# Shaping a nanobody against methyltransferase I

The surface this nanobody covers consists of a strand, a short helix and the loop that follows, with acidic side chains beside nonpolar ones. It belongs to ribosomal RNA small subunit methyltransferase I from Ignavibacteriota. All structures and binding effects here are model predictions, not experimental findings.

Target sequence: MLYIAATPIGNLEDITLRTIRILKEADLILCEDTRVTGILLRHLEIPHKEFIVINAFNEAKNLDKIIERISGVQSAVLVSDAGTPGISDPGVRLVNAARKAGIEIAAIPGPSSVTAALSIAGIPTDSYLYEGFLPLKKGRQKKLTQLSEIESTIVLFESSHRIEKLLNELSQFMPDRLILVMRELTKKFEETWEGFPGELIAAFPSKISKGEFVVLIAKTGFRRSDELKVNLPE

Starting nanobody: DVQLQESGGGLVQAGGSLRLSCAASGSLLSMLAVGWWRQAPGKEREFVARILENGEIDLADSVKGRFTISIDSAENTLALQMNRLKPEDTAVYYCFAFRRRAYWGQGTQVTVSS

Here is the predicted structure of the unmutated complex.
Amino acid sequence: MLYIAATPIGNLEDITLRTIRILKEADLILCEDTRVTGILLRHLEIPHKEFIVINAFNEAKNLDKIIERISGVQSAVLVSDAGTPGISDPGVRLVNAARKAGIEIAAIPGPSSVTAALSIAGIPTDSYLYEGFLPLKKGRQKKLTQLSEIESTIVLFESSHRIEKLLNELSQFMPDRLILVMRELTKKFEETWEGFPGELIAAFPSKISKGEFVVLIAKTGFRRSDELKVNLPE
Amino acid sequence: DVQLQESGGGLVQAGGSLRLSCAASGSLLSMLAVGWWRQAPGKEREFVARILENGEIDLADSVKGRFTISIDSAENTLALQMNRLKPEDTAVYYCFAFRRRAYWGQGTQVTVSS
């Protein structure tokens, strides 16, 4: 059995009871960074566990051996450093190979930065495009053009190093879209900035903050003042 | 919720000066950015000047050397000193503040006659 278990994205209290139990019972833990996962297990008072590191390179090179290890135990658990495995981090190839090998797979629901961001945004979320990180250079302009034609809410990730560049690009390609920039979700100093790209650029600090951002592009035509529709005759 | 109210607009001849003021219901020093934007008839709203949380000041190229932006922390007001005014400076000037979202004033008219 291979469990795909969600972990906190910034607040240890967000761990689910079922994830705690599955981690306690695990024969094998597959993780991105043994130090990050080890800190989590220590906080949960879970004794020493056997680890296998999963990253893009190791997943490409050692996949067959990893599948053999999973098949050789009663319970294996895949975790990421934060949130739900296989979304923007390694694990997709592992899960694909495990399914090909006939390994029974179960999800243990829990934290996700995507759902956390969408749940507090107060924008249309009945349909959304998850895009994650944009290409660094090659194909970036083509992707931005494609995204400018997408009417539904869009979910991006961005680093503190590149967030200012992204906001400038959004002002060029989609100046009339409402943008939400969310930092440190679930953490003590959680903050959300909201506005059109030009407003966000005007307010953006000159110093680069560390960390990663969730960036929401609201559905085309959405305005925060849409509460007027509630008061208008139909 | 932050309310902004501009004052000090009016009619002035080219080469003259005006001082705009913006009173705020919330602390301007607690904002990520405060500043001034303007909108000329038939044009889009454009940036004029800002003060960032760290004290950094940016001005649009078209107003550098002519306009000065400042905060009076005792009065909690944002000021824009406009010198050597030109007819192209004619616009509605909006006070702007940003903390978690943008706050805009109602605007004050500045008219520069040739």

Numbering runs sequentially along each chain, with no antibody scheme. Each step changes the working design, meaning the best so far, and is compared with it.

## 1. R50E+L52N

Would a nanobody with R50E+L52N in CDR2 bind better or worse? Far worse, by prediction. Binder R50 hydrogen-bonds to the backbone of target I201 and A202 and packs against A202, while binder L52 only grazes the target. The variant has no reliable pose. Glutamate cannot donate arginine's hydrogen bonds, a plausible cause, though L52N may contribute.

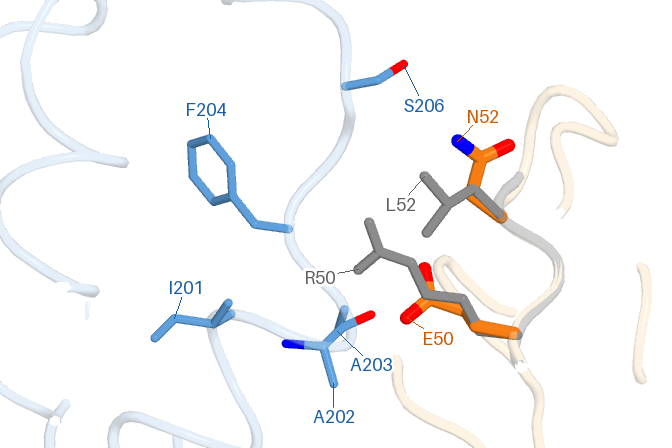
R50E+L52N laid onto the earlier pose near target I201, A202 and S206, with old side chains gray, new ones orange and target residues blue. In every panel, a dashed line is a polar contact in that particular model; the text follows the consensus of the predictions, so the two can differ.

## 2. R50L

Is R50L alone enhancing, neutral or detrimental? Strongly detrimental to predicted affinity, and again no dependable pose emerges. Leucine offers nonpolar bulk but no side-chain donor, suggesting that the end of the target helix needs arginine's reach and hydrogen bonding.

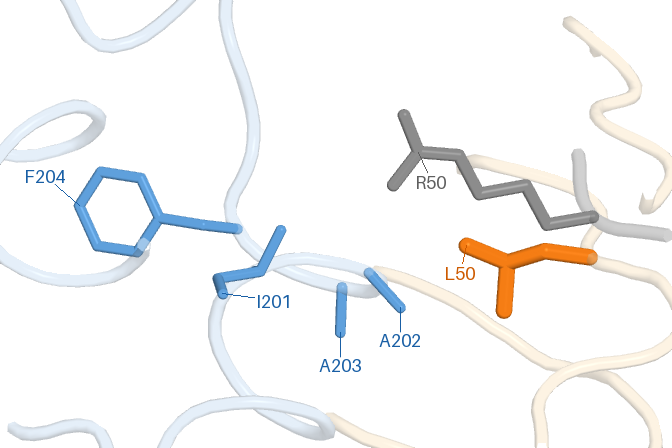
R50L beside target I201, A202, A203 and F204.

## 3. F98Y+R99L

Does F98Y+R99L in CDR3 strengthen the hold on the target? No, modelled binding gets weaker. Binder F98 packs against target W193, E194, L200 and A203. Tyrosine keeps most of this and hydrogen-bonds to the E194 backbone, while binder position 99 has no lasting contact either way. The hydroxyl may be costly to bury, but the two changes cannot be separated.

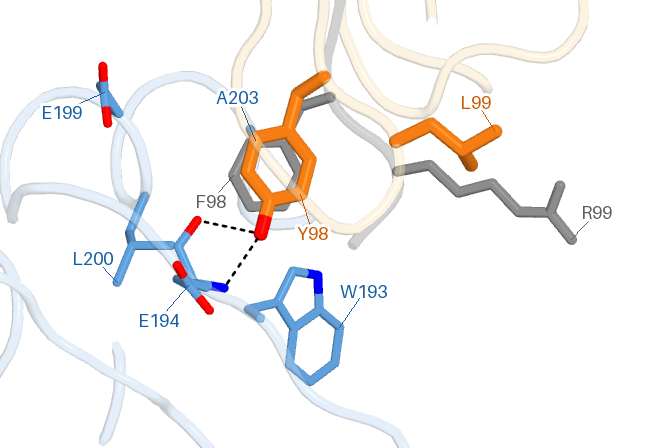
F98Y+R99L with target W193, E194, L200 and A203.

## 4. L32Q

Is L32Q in CDR1 a help, a hindrance or neither? A help to predicted binding. Binder L32 rests against target W193 and P205. Glutamine keeps W193 and adds a hydrogen bond to target E191, which probably outweighs losing P205 and the packing of binder R50 against target A202. L32Q joins the working design.

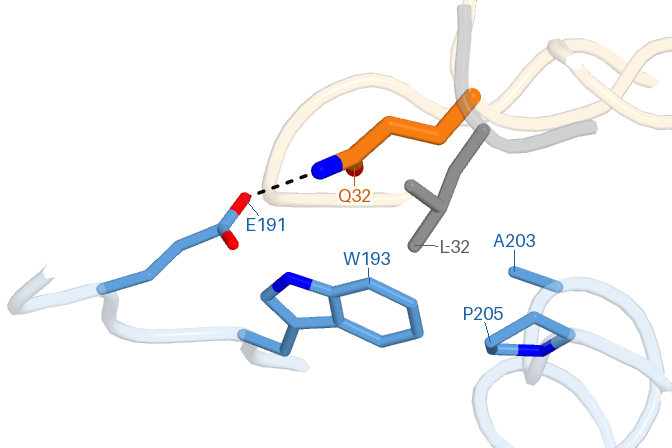
L32Q among target E191, W193 and P205.

## 5. A102P

Would A102P in CDR3 be preferred over the working design? Yes, it is predicted to bind better, and it is kept. Alanine and proline both lie against target E199, so the contacts do not explain the gain. Proline restricts the backbone and may steady the loop in its bound shape.

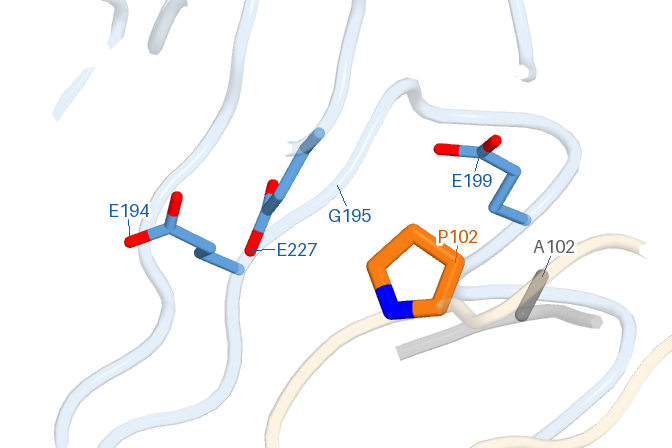
A102P near target E194, G195 and E199.

## 6. F98T

Should F98T raise or lower binding? Lower it sharply, the prediction says. The phenyl ring lies against target W193, L200 and A203, and with threonine the binder finds no convincing pose. A small, polar side chain probably leaves this nonpolar patch unfilled.

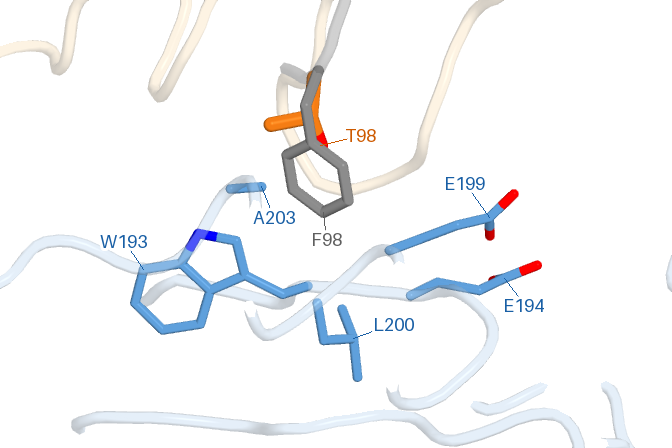
F98T facing target W193, L200 and A203.

## 7. R100L+R101N

Does the CDR3 variant R100L+R101N bind better or worse? Worse, as modelled. In the working design, binder R100 forms a salt bridge with target E191, and binder R101 with target E227. Leucine packs against E191 and keeps the backbone hydrogen bond to target E194, which the asparagine merely brushes. Lost charge pairing is the likely cost, though neither change is isolated.

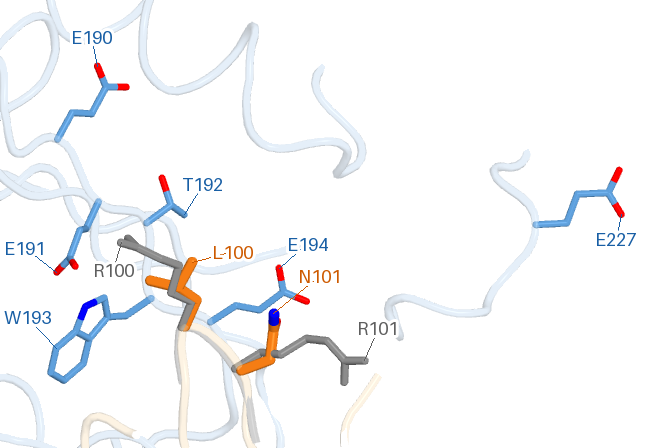
R100L+R101N with target E191, E194 and E227.

## 8. Y103F

How would you classify Y103F in CDR3? Neutral, with predicted affinity about the same. Neither ring makes a persistent target contact, so the hydroxyl appears to matter little. The working design keeps tyrosine.

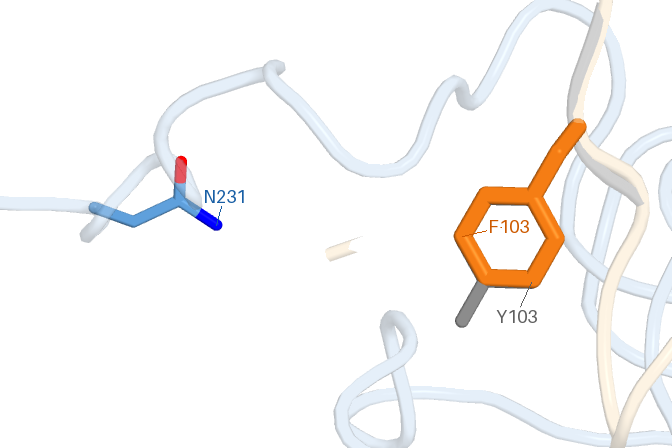
Y103F shown with target N231.

## 9. F96L+R100K

Does F96L+R100K in CDR3 tighten the grip? No, computed binding is much weaker. Binder F96 packs against target E199 and A202, and leucine loses both contacts. Lysine at binder position 100 keeps the backbone bond to target E194 but loses the E191 salt bridge despite its positive charge. Either loss could contribute.

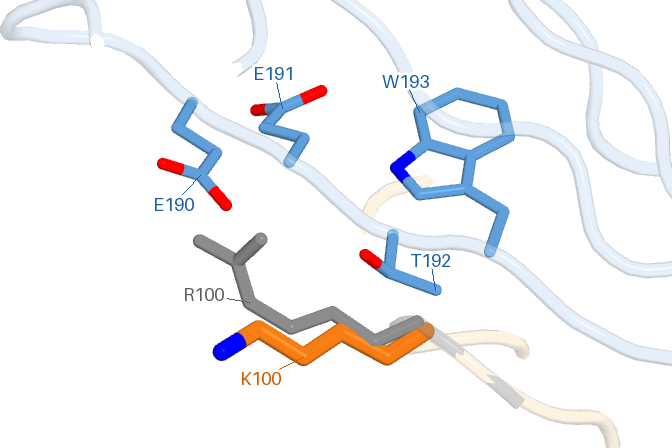
R100K beside target E190, E191, T192 and W193.

## 10. F98M

What is your verdict on F98M? A large hindrance to predicted binding. Methionine keeps target A203 but loses W193 and L200, and binder Q32 shifts its hydrogen bond from target E191 to W193. Being nonpolar seems insufficient here, as a flexible chain does not cover what the flat ring does.

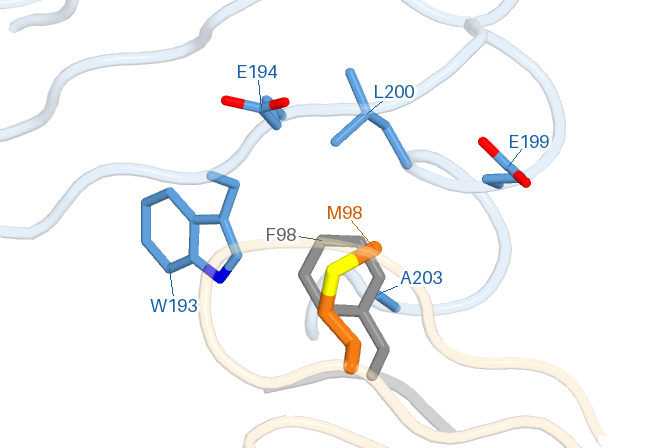
F98M facing target W193, L200 and A203.

## 11. R100K+P102A

Would R100K+P102A be the better choice for engaging the target? No, the working design is predicted to bind better. Lysine again keeps the backbone bond to target E194 without the E191 salt bridge, and alanine still touches target E199. Since P102A undoes the gain of step 5, the cost of lysine itself remains uncertain.

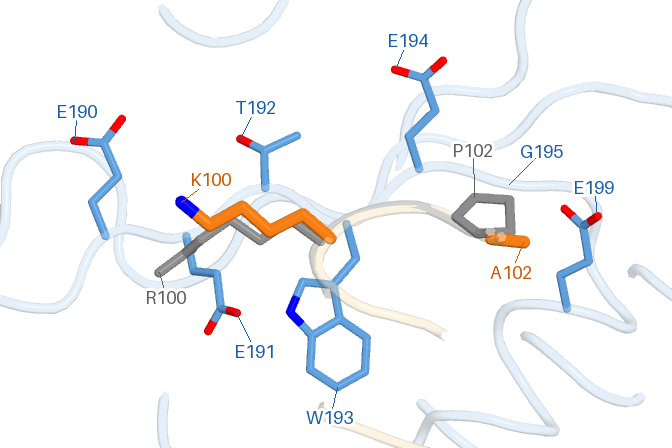
R100K+P102A with target E191, E194 and E199.

## 12. F98V

Is F98V expected to raise or lower binding? Lower it, by a wide margin. The ring's packing against target W193, L200 and A203 gives way to an uncertain pose. Valine resembles threonine in shape but has no hydroxyl, so their shared outcome points to the missing ring more than to polarity.

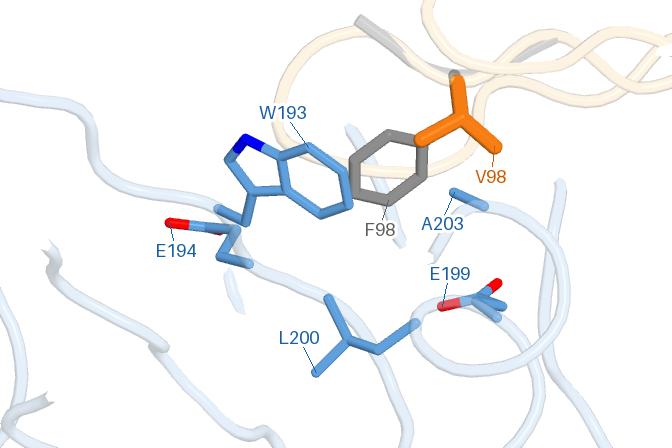
F98V laid onto the earlier pose beside target W193, L200 and A203.

## 13. N54D+E56D

If you order N54D+E56D, both in CDR2, should you expect better or worse binding? Better, according to the prediction. Binder N54 has no stable contact, whereas D54 hydrogen-bonds to target S206. Binder E56 made that bond before, and the shorter D56 only skims the serine. Binder R50 also loses its bond to target I201. Position 54 may offer better geometry toward S206, but the credit belongs to the pair, and both changes are carried forward.

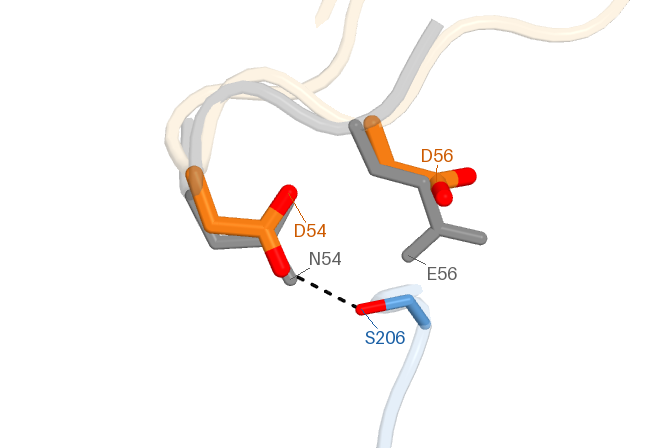
N54D+E56D around target S206.

## 14. F98I+P102H

Is F98I+P102H enhancing, neutral or detrimental? Severely detrimental in the model. Binder F98 covers target W193, L200 and A203, and binder P102 sits against target E199. Replacing both leaves no trustworthy pose. This fits the earlier losses of the ring, although removing proline may add to the damage.

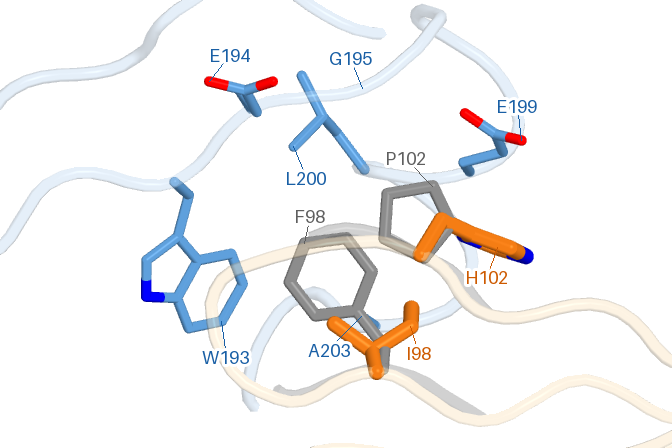
F98I+P102H laid onto the earlier pose near target W193, E199, L200 and A203.

## 15. L52V

Does L52V in CDR2 strengthen binding? No, it is predicted to weaken it. Binder L52 now packs against target A203 and P205, while the shorter valine makes only glancing contacts. The bond to target S206 passes from binder D54 to D56, and binder R50 gains backbone bonds to target I201 and F204. These apparently do not repay the lost packing.

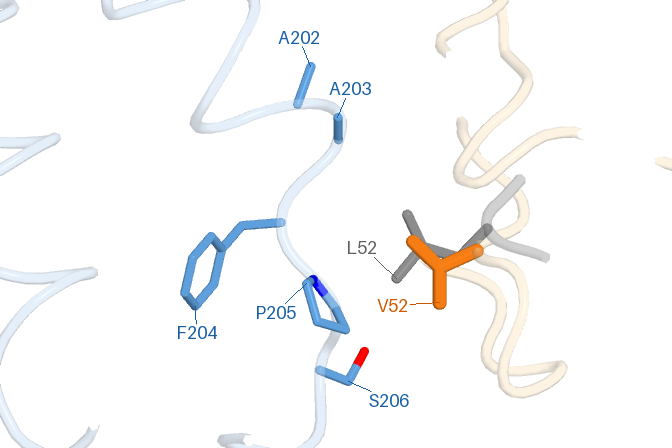
L52V near target A203, F204, P205 and S206.

## 16. D54T+R101H

Is D54T+R101H, spanning CDR2 and CDR3, a help or a hindrance? A hindrance to modelled binding. Threonine loses the hydrogen bond to target S206, and binder L52 stops packing against target A203, although binder R50 gains backbone bonds to target I201 and F204. Binder position 101 only grazes target E194 before and after. The contacts point toward D54T, but R101H cannot be excluded.

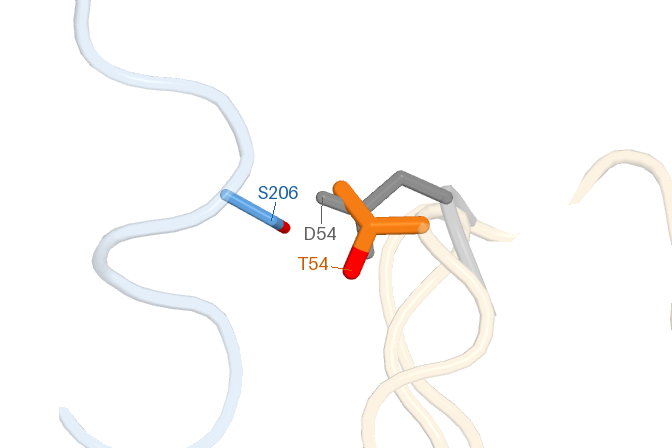
D54T beside target S206.

## What this target wants

The best design comes from step 13 and carries L32Q, N54D, E56D and A102P. It is predicted to bind far better than the starting nanobody, with a confidently modelled interface.

Final nanobody: DVQLQESGGGLVQAGGSLRLSCAASGSLLSMQAVGWWRQAPGKEREFVARILEDGDIDLADSVKGRFTISIDSAENTLALQMNRLKPEDTAVYYCFAFRRRPYWGQGTQVTVSS

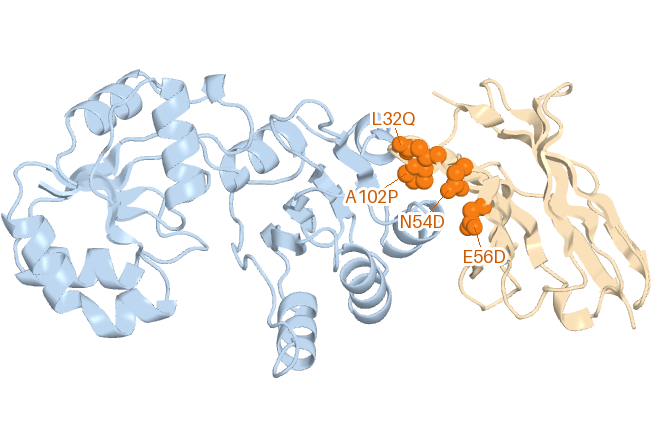
The final complex, with the target pale blue, the binder pale orange and the changed side chains as orange spheres.

The predictions favor two binder anchors: phenylalanine at 98 against target W193, L200 and A203, and arginine at 50 donating a hydrogen bond to the target A202 backbone. Around them, they favor binder Q32 bonding to target E191, leucine's reach at 52 toward target A203 and P205, the aspartate pair at 54 and 56 near target S206, and proline at 102 against target E199.

Binder F96 on target E199 and A202, and binder R100 beside target E191 and E194, also look worth keeping, though each is changed only in combination. Binder A33 and framework residues W37, F47 and W104 line the target helix but are untested.

The predictions argue against nonaromatic side chains at 98, losing the donor at 50, shortening 52 and removing both arginines at 100 and 101. An extra hydrogen bond is no guarantee of better predicted binding, especially when packing is lost along with it.